# Side-chain edits to a minibinder for an HxlR family regulator

The target is an HxlR family transcriptional regulator from Actinomycetes, or possibly one domain of it.

Target sequence: MEAALAVLSGRWTTLVLRELIHGPRSYGDLSGALPRLSDKVLSDRLRTMVEQGRAERGETTGFPTRTTYSLTDRGLLLRPLLVELYRTGQGLLDTRGP

Starting minibinder, 78 residues: SKEADEQAFPDFAFWLMASIEEEILKRYGPDGMDRVSRAERVRIAREIRRRNPGINPRHFIVFLRVFLGVSPEEALLS

Folding the sequences together gives this model.
Amino acid sequence: MEAALAVLSGRWTTLVLRELIHGPRSYGDLSGALPRLSDKVLSDRLRTMVEQGRAERGETTGFPTRTTYSLTDRGLLLRPLLVELYRTGQGLLDTRGP
Amino acid sequence: SKEADEQAFPDFAFWLMASIEEEILKRYGPDGMDRVSRAERVRIAREIRRRNPGINPRHFIVFLRVFLGVSPEEALLS
Repeated sequence: MEAALAVLSGRWTTLVLRELIHGPRSYGDLSGALPRLSDKVLSDRLRTMVEQGRAERGETTGFPTRTTYSLTDRGLLLRPLLVELYRTGQGLLDTRGP
Repeated sequence: SKEADEQAFPDFAFWLMASIEEEILKRYGPDGMDRVSRAERVRIAREIRRRNPGINPRHFIVFLRVFLGVSPEEALLS
């Protein structure tokens, strides 16, 4: 459940997650795709995702190299976690019914 | 079906959170993500709900509780 709490903390920007679902992205790719997100916010969210083990930082091949970000297997497991959280929330709502 | 609702919740949750984030950027600028309170995020969520009457009410209530920390009592009032 710590992963669900990380989502609740607001340190996780869904816009960044949507971009990374498409595969590895450089910082420039993410910044260009999300121009309304400040560099401070973008870098902060990426750092959080890496710290939580949901994304990993790497480098492109070639020259000059660029930092890339991609989802880990742990980052890709968010969907089944959310399904389980919904089931739990549904159970609590049902116990409040008649 | 019941399983279809459960499997659809992640896509709904991502959509609503992204919609809230886009609205925050629009209203408060590039640094808004770090400055907007949870209470304001809840207000934005309810505004989005009013604009989208087809939203599954169980999805919305669980979203408020899971992502925005709204109490069970408050989540049911909307």

The site is mostly helical. On one side, the target's Thr14, Leu15 and Arg18 adjoin loops carrying Trp12, Leu37 and Ser38. On the other, a helical stretch presents Leu82, Tyr86 and Leu93 among charged residues such as Arg79 and Asp94.

All structures and binding outcomes here are computed predictions, not measurements. Each design modifies the running best, initially the starting minibinder, and edited residues always belong to the binder.

## Tyrosine in place of Arg58

Arg58, in the binder's fourth helix, forms a salt bridge with target Asp94. The tyrosine variant shows essentially unchanged predicted binding, so arginine stays. The ring only grazes target Tyr86 and Leu93. The salt bridge appears dispensable, although new contacts elsewhere, around target Trp12, may offset its loss.

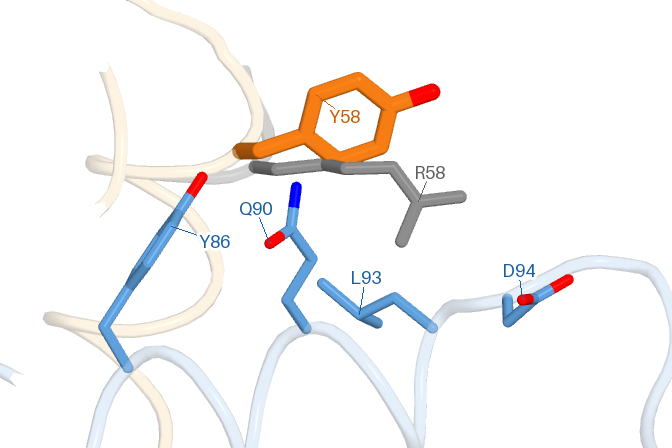
Tyrosine (orange) in place of Arg58 (gray), with target Tyr86, Leu93 and Asp94 (blue). Throughout, dashed lines are the polar contacts of just the one model drawn; the text goes by what most predictions agree on, which may be fewer bonds.

## Alanine in place of Pro10

Pro10 lies in the first helix, against target Arg79, Leu82 and Val83. The alanine variant is predicted to gain a great deal of affinity and becomes the running best. Alanine touches only Leu82, while binder Asp5 gains a hydrogen bond to target Tyr86. The likely benefit is a better helix, since alanine restores the backbone hydrogen-bond donor that proline lacks.

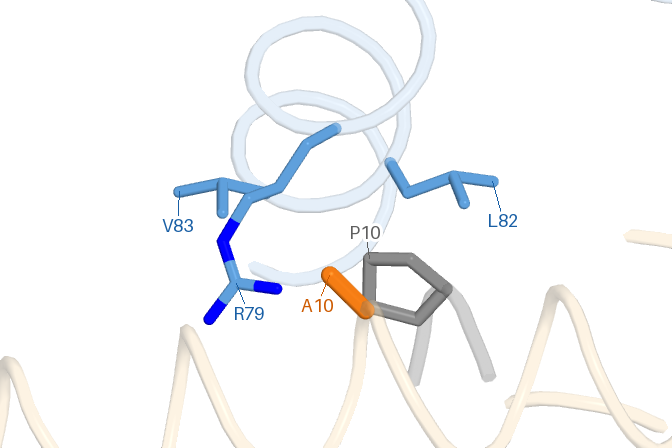
Alanine in place of Pro10, with target Arg79, Leu82 and Val83.

## Arginine in place of Ala13

Ala13, a turn further along, lightly touches target Leu82. With arginine, the predicted interaction suffers badly, and alanine is retained. The variant cannot be placed reliably on the target, so its contacts are unknown. A long, charged side chain probably cannot fit against this hydrophobic patch.

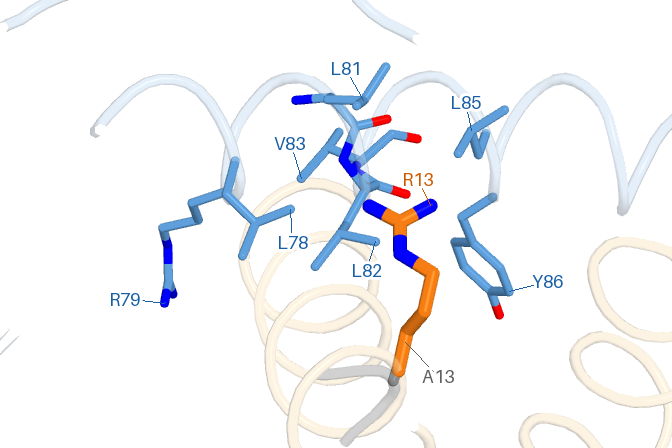
Arginine in place of Ala13, laid onto the earlier pose, with target Leu82, Leu85 and Tyr86.

## Valine in place of Ala10

Ala10 rests against target Leu82. In the valine variant, the modelled interaction is greatly weakened, so alanine stays. No dependable bound arrangement emerges. Valine branches next to the backbone and, like proline, is bulkier than alanine and less suited to a helix, which may explain why both fare worse here.

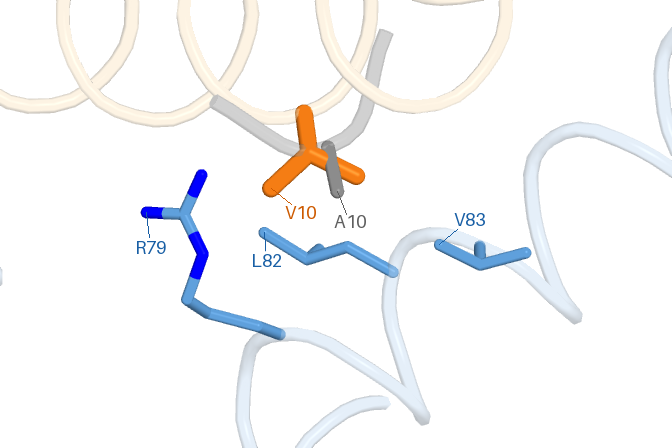
Valine in place of Ala10, with target Arg79, Leu82 and Val83.

## Valine in place of Leu25

Leu25, late in the first helix, nestles among target Trp12, Arg36 and Leu37. With valine, the binder is predicted to fall far short of the running best, and the edit is dropped. Valine reaches only Arg36, and binder Glu21 and Ile24 also lose Trp12. Leucine's extra length seems to hold this cluster together.

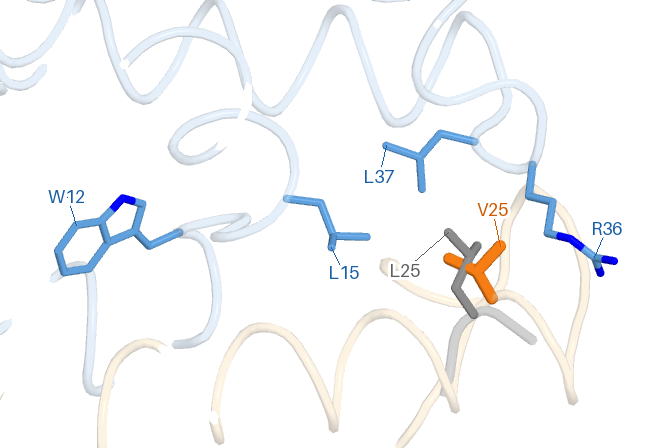
Valine in place of Leu25, with target Trp12, Arg36 and Leu37.

## Methionine in place of Gly32

Gly32, in the second helix, has only marginal contact with target Trp12. Predicted engagement of the target wanes with methionine, so glycine remains. The new side chain finds no consistent partner on the target, and the small contact changes elsewhere do not explain the decline.

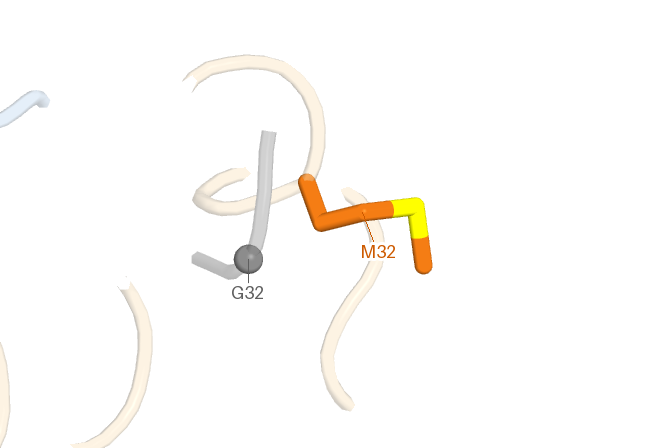
Methionine in place of Gly32, with no target residue near enough to draw.

## Glutamate in place of Pro30

Pro30, in the loop after the first helix, touches target Leu37 and hydrogen-bonds through its backbone to target Trp12. The glutamate variant shows improved predicted binding and is carried forward. It keeps the backbone bond, lies against target Val41, and hydrogen-bonds to both the backbone and side chain of target Ser38. These added polar contacts probably account for the gain.

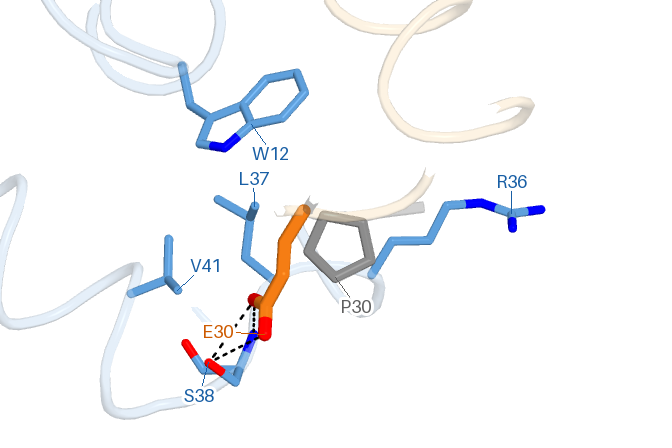
Glutamate in place of Pro30, with target Trp12, Leu37, Ser38 and Val41.

## Aspartate in place of Met33

Met33, in the second helix, leans on target Arg11 and Trp12. The aspartate variant is expected to keep roughly the affinity of the running best and is not adopted. Though shorter and charged, aspartate touches the same two residues, suggesting that methionine's hydrophobic length matters little here.

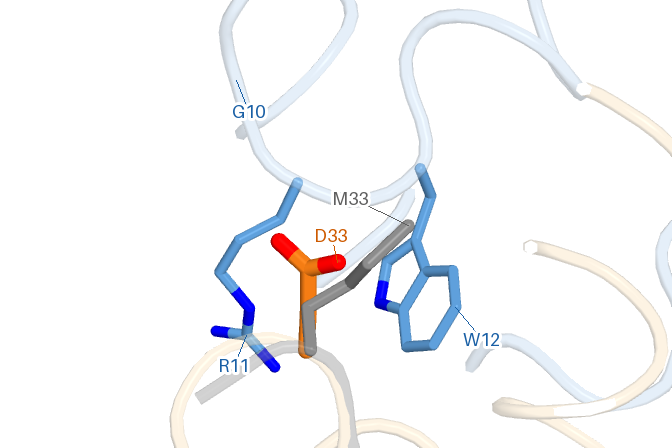
Aspartate in place of Met33, with target Arg11 and Trp12.

## Glycine in place of Phe14

Phe14, midway along the first helix, sits among target Thr14, Leu17, Arg18 and Leu78. With glycine, the computed interaction suffers heavily, and phenylalanine stays. Only faint contacts with target Thr14 and Leu82 are left at this position. Removing the ring probably leaves a hydrophobic hollow unfilled, and glycine may also loosen the helix.

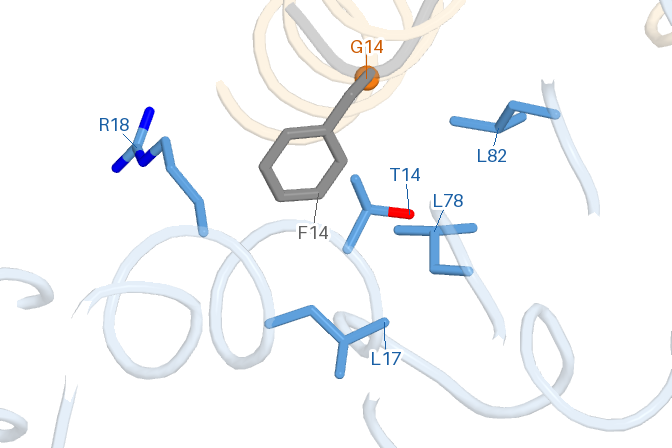
Glycine in place of Phe14, with target Thr14, Leu17, Arg18 and Leu78.

## Isoleucines in place of Arg65 and Phe67

In the fourth helix, Arg65 skims target Leu92 and Leu93, while Phe67 presses against target Leu82 and Leu85. In the double isoleucine variant, the predicted interaction is strengthened, and both edits enter the running best.

Ile65 settles against Leu93, as does binder Leu76, whereas Ile67 only brushes the two leucines that phenylalanine covered. Better hydrophobic cover of Leu93 is a plausible reason, but neither edit is tested alone, so neither can take the credit.

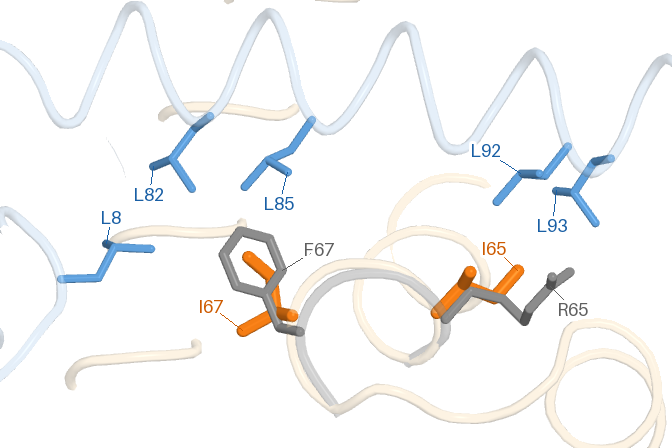
Isoleucines in place of Arg65 and Phe67, with target Leu82, Leu85, Leu92 and Leu93.

## Tyrosine in place of Phe9

Phe9, in the first helix, contacts target Leu82 and Tyr86. With tyrosine, the binder is predicted to perform like the running best, which keeps phenylalanine. Tyrosine holds Tyr86 but loses Leu82, while binder Gln7 gains a backbone hydrogen bond to target Arg79. Either aromatic ring seems adequate beside Tyr86.

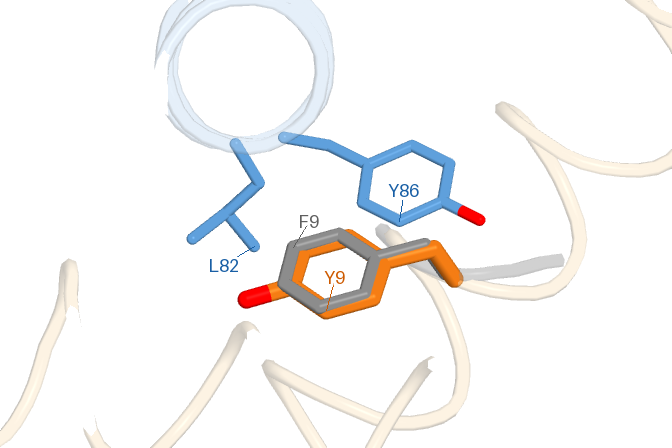
Tyrosine in place of Phe9, with target Leu82 and Tyr86.

## Isoleucine in place of Glu30

From its loop, Glu30 hydrogen-bonds to target Trp12 and Ser38 and touches target Val41. Modelled engagement weakens with isoleucine, so glutamate is retained. Isoleucine meets target Leu37 but makes none of those hydrogen bonds. As with proline, nonpolar contact with Leu37 appears a poor substitute for bonding to Ser38.

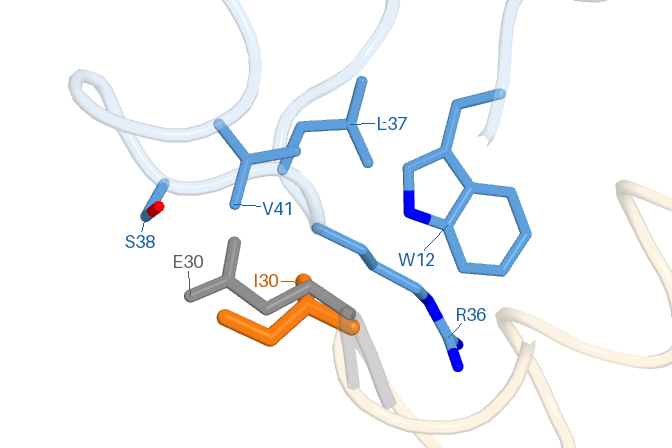
Isoleucine in place of Glu30, with target Trp12, Leu37, Ser38 and Val41.

## Leucine in place of Phe14

Phe14 still lies among target Thr14, Leu17, Arg18 and Leu78. The leucine variant shows about the same predicted binding, and the running best stands. Leucine contacts target Arg18 and Ile21, while binder Met17 and Ala18 pick up contacts nearby. Unlike glycine, it apparently supplies enough hydrophobic bulk to replace the ring.

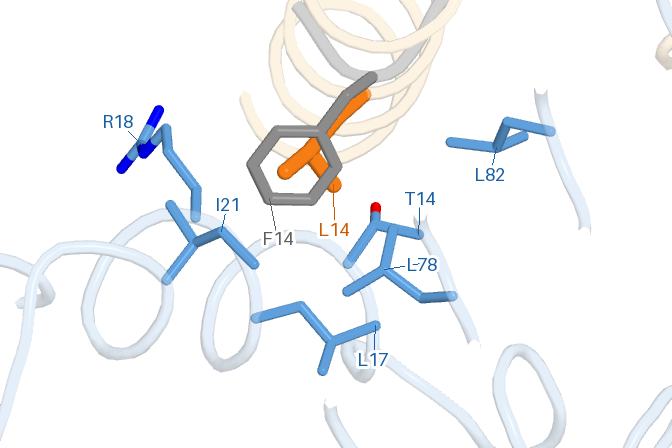
Leucine in place of Phe14, with target Leu17, Arg18, Ile21 and Leu78.

## Methionine in place of Ala13

In the running best, Ala13 now sits snugly against target Leu82. The predicted interaction suffers with methionine, and alanine stays. Methionine reaches target Leu85 as well as Leu82, so contacts alone do not explain the loss. Taken with the arginine result, it suggests that long side chains crowd this spot.

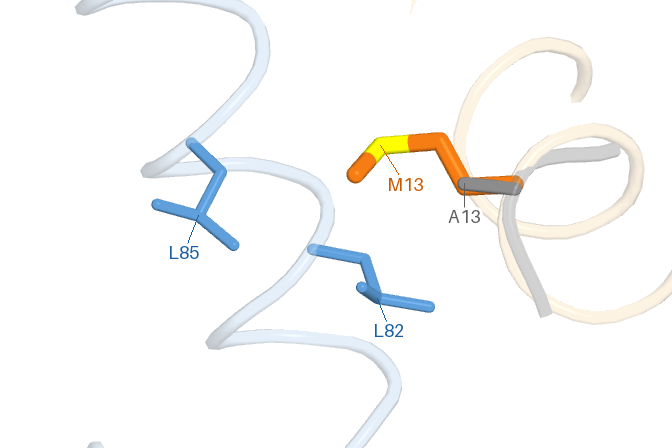
Methionine in place of Ala13, with target Leu82 and Leu85.

## Proline in place of Glu21

Glu21, in the first helix, touches target Trp12 and hydrogen-bonds to the backbone of target Thr14 and Leu15 and to the Thr14 side chain. In the proline variant, the computed interaction is severely weakened, and the edit is discarded. Proline makes no lasting target contact, and the binder shifts position. Lost hydrogen bonds and a distorted helix probably both contribute.

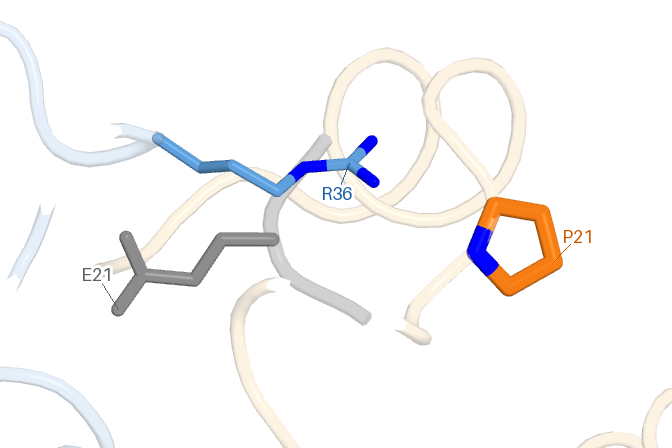
Proline in place of Glu21, with the earlier binder laid onto the new pose and target Arg36 drawn.

## Lysine in place of Ala18 and tyrosine in place of Ile67

Ala18, in the first helix, grazes target Thr14, Leu15 and Arg18, and Ile67, in the fourth, lightly touches target Leu82 and Leu85. With lysine and tyrosine respectively, the binder is predicted to underperform the running best by a wide margin, and neither edit is kept.

Lys18 brings its positive charge against target Arg18, which loses its salt bridge to binder Glu22. Tyr67 makes only glancing contact with target Leu8. Charge repulsion is a likely factor, though the tyrosine may share the blame.

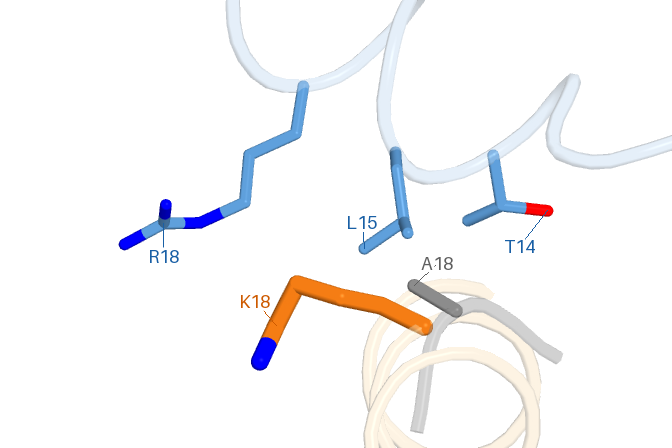
Lysine in place of Ala18, with target Thr14, Leu15 and Arg18.

## Arginine in place of Glu21

Glu21 offers its carboxylate to the backbone of target Thr14 and Leu15. With arginine, predicted engagement falls sharply, so glutamate remains. Arginine still touches both residues and hydrogen-bonds to Thr14, but the bonds to the backbone disappear. Those amides, near the start of a target helix, probably need an acceptor, which neither the arginine nor the proline side chain provides.

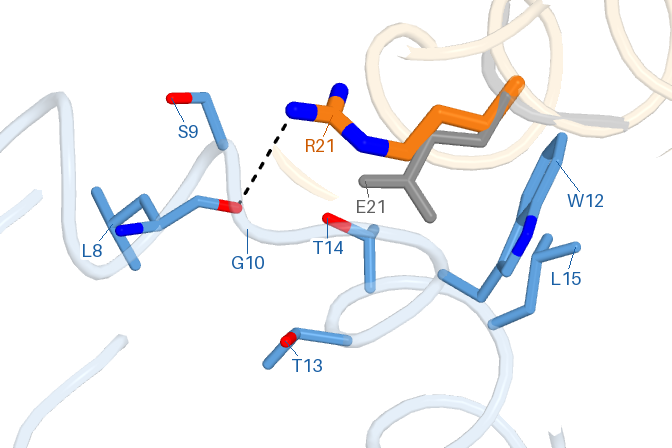
Arginine in place of Glu21, with target Trp12, Thr14 and Leu15.

## Aspartate in place of Phe14

The Phe14 ring covers target Leu17 and Leu78, alongside target Thr14 and Arg18. The aspartate variant is expected to lose much of its affinity and is set aside. Aspartate forms a salt bridge with Arg18, but binder Glu22 loses its own to that residue. As with glycine, missing hydrophobic bulk is the likely cost, and an exchanged salt bridge seems not to repay it.

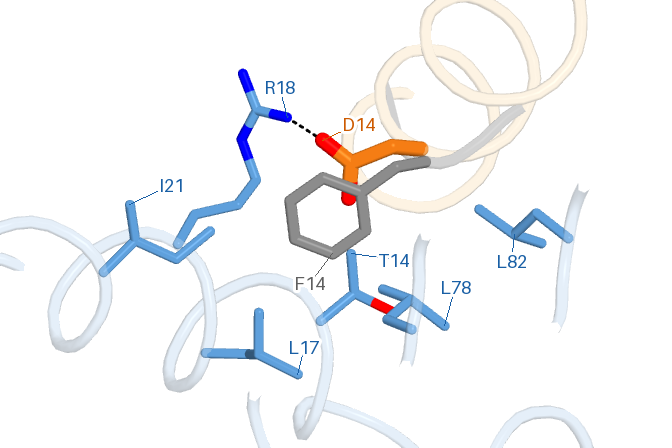
Aspartate in place of Phe14, with target Thr14, Leu17, Arg18 and Leu78.

## The design with Ala10, Glu30, Ile65 and Ile67

The best design overall has alanine in place of Pro10, glutamate in place of Pro30, and isoleucines in place of Arg65 and Phe67. Its predicted binding is far better than that of the starting minibinder, and its interface is modelled with confidence.

Final sequence: SKEADEQAFADFAFWLMASIEEEILKRYGEDGMDRVSRAERVRIAREIRRRNPGINPRHFIVFLIVILGVSPEEALLS

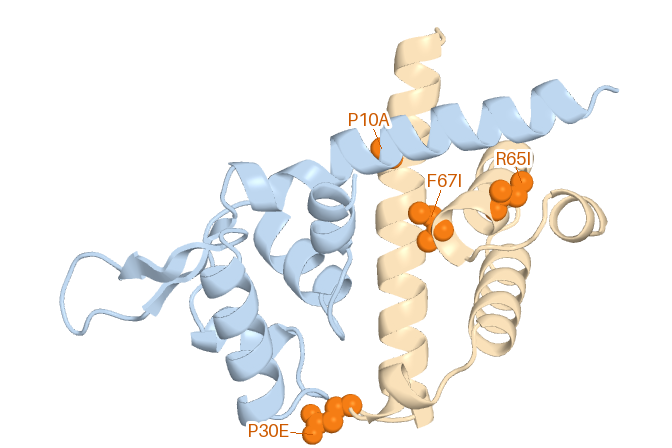
The whole final complex, with the target pale blue, the binder pale orange and the side chains that differ from the start as orange spheres.

## What this target wants from a binder

The predictions favor an interface carried by the binder's first helix and the loop after it. Position 14 needs a sizeable hydrophobic side chain, either phenylalanine or leucine. Glu21 accepts hydrogen bonds from the backbone of target Thr14 and Leu15, Leu25 spans target Trp12 and Leu37, and Glu30 bonds to target Ser38. Binder positions 10 and 13, facing target Leu82, do best with small, helix-friendly alanine. In the fourth helix, Ile65 and Ile67 are favored as a pair. Binder positions 9, 33 and 58 each tolerate the one alternative tried.

The predictions argue against proline at binder positions 10 and 21, added bulk at 10 and 13, glycine or aspartate at 14, positive charge at 21, a shorter side chain at 25, nonpolar residues at 30 and methionine at 32. Lysine at 18, beside target Arg18, is also suspect, although it is tested only together with tyrosine at 67.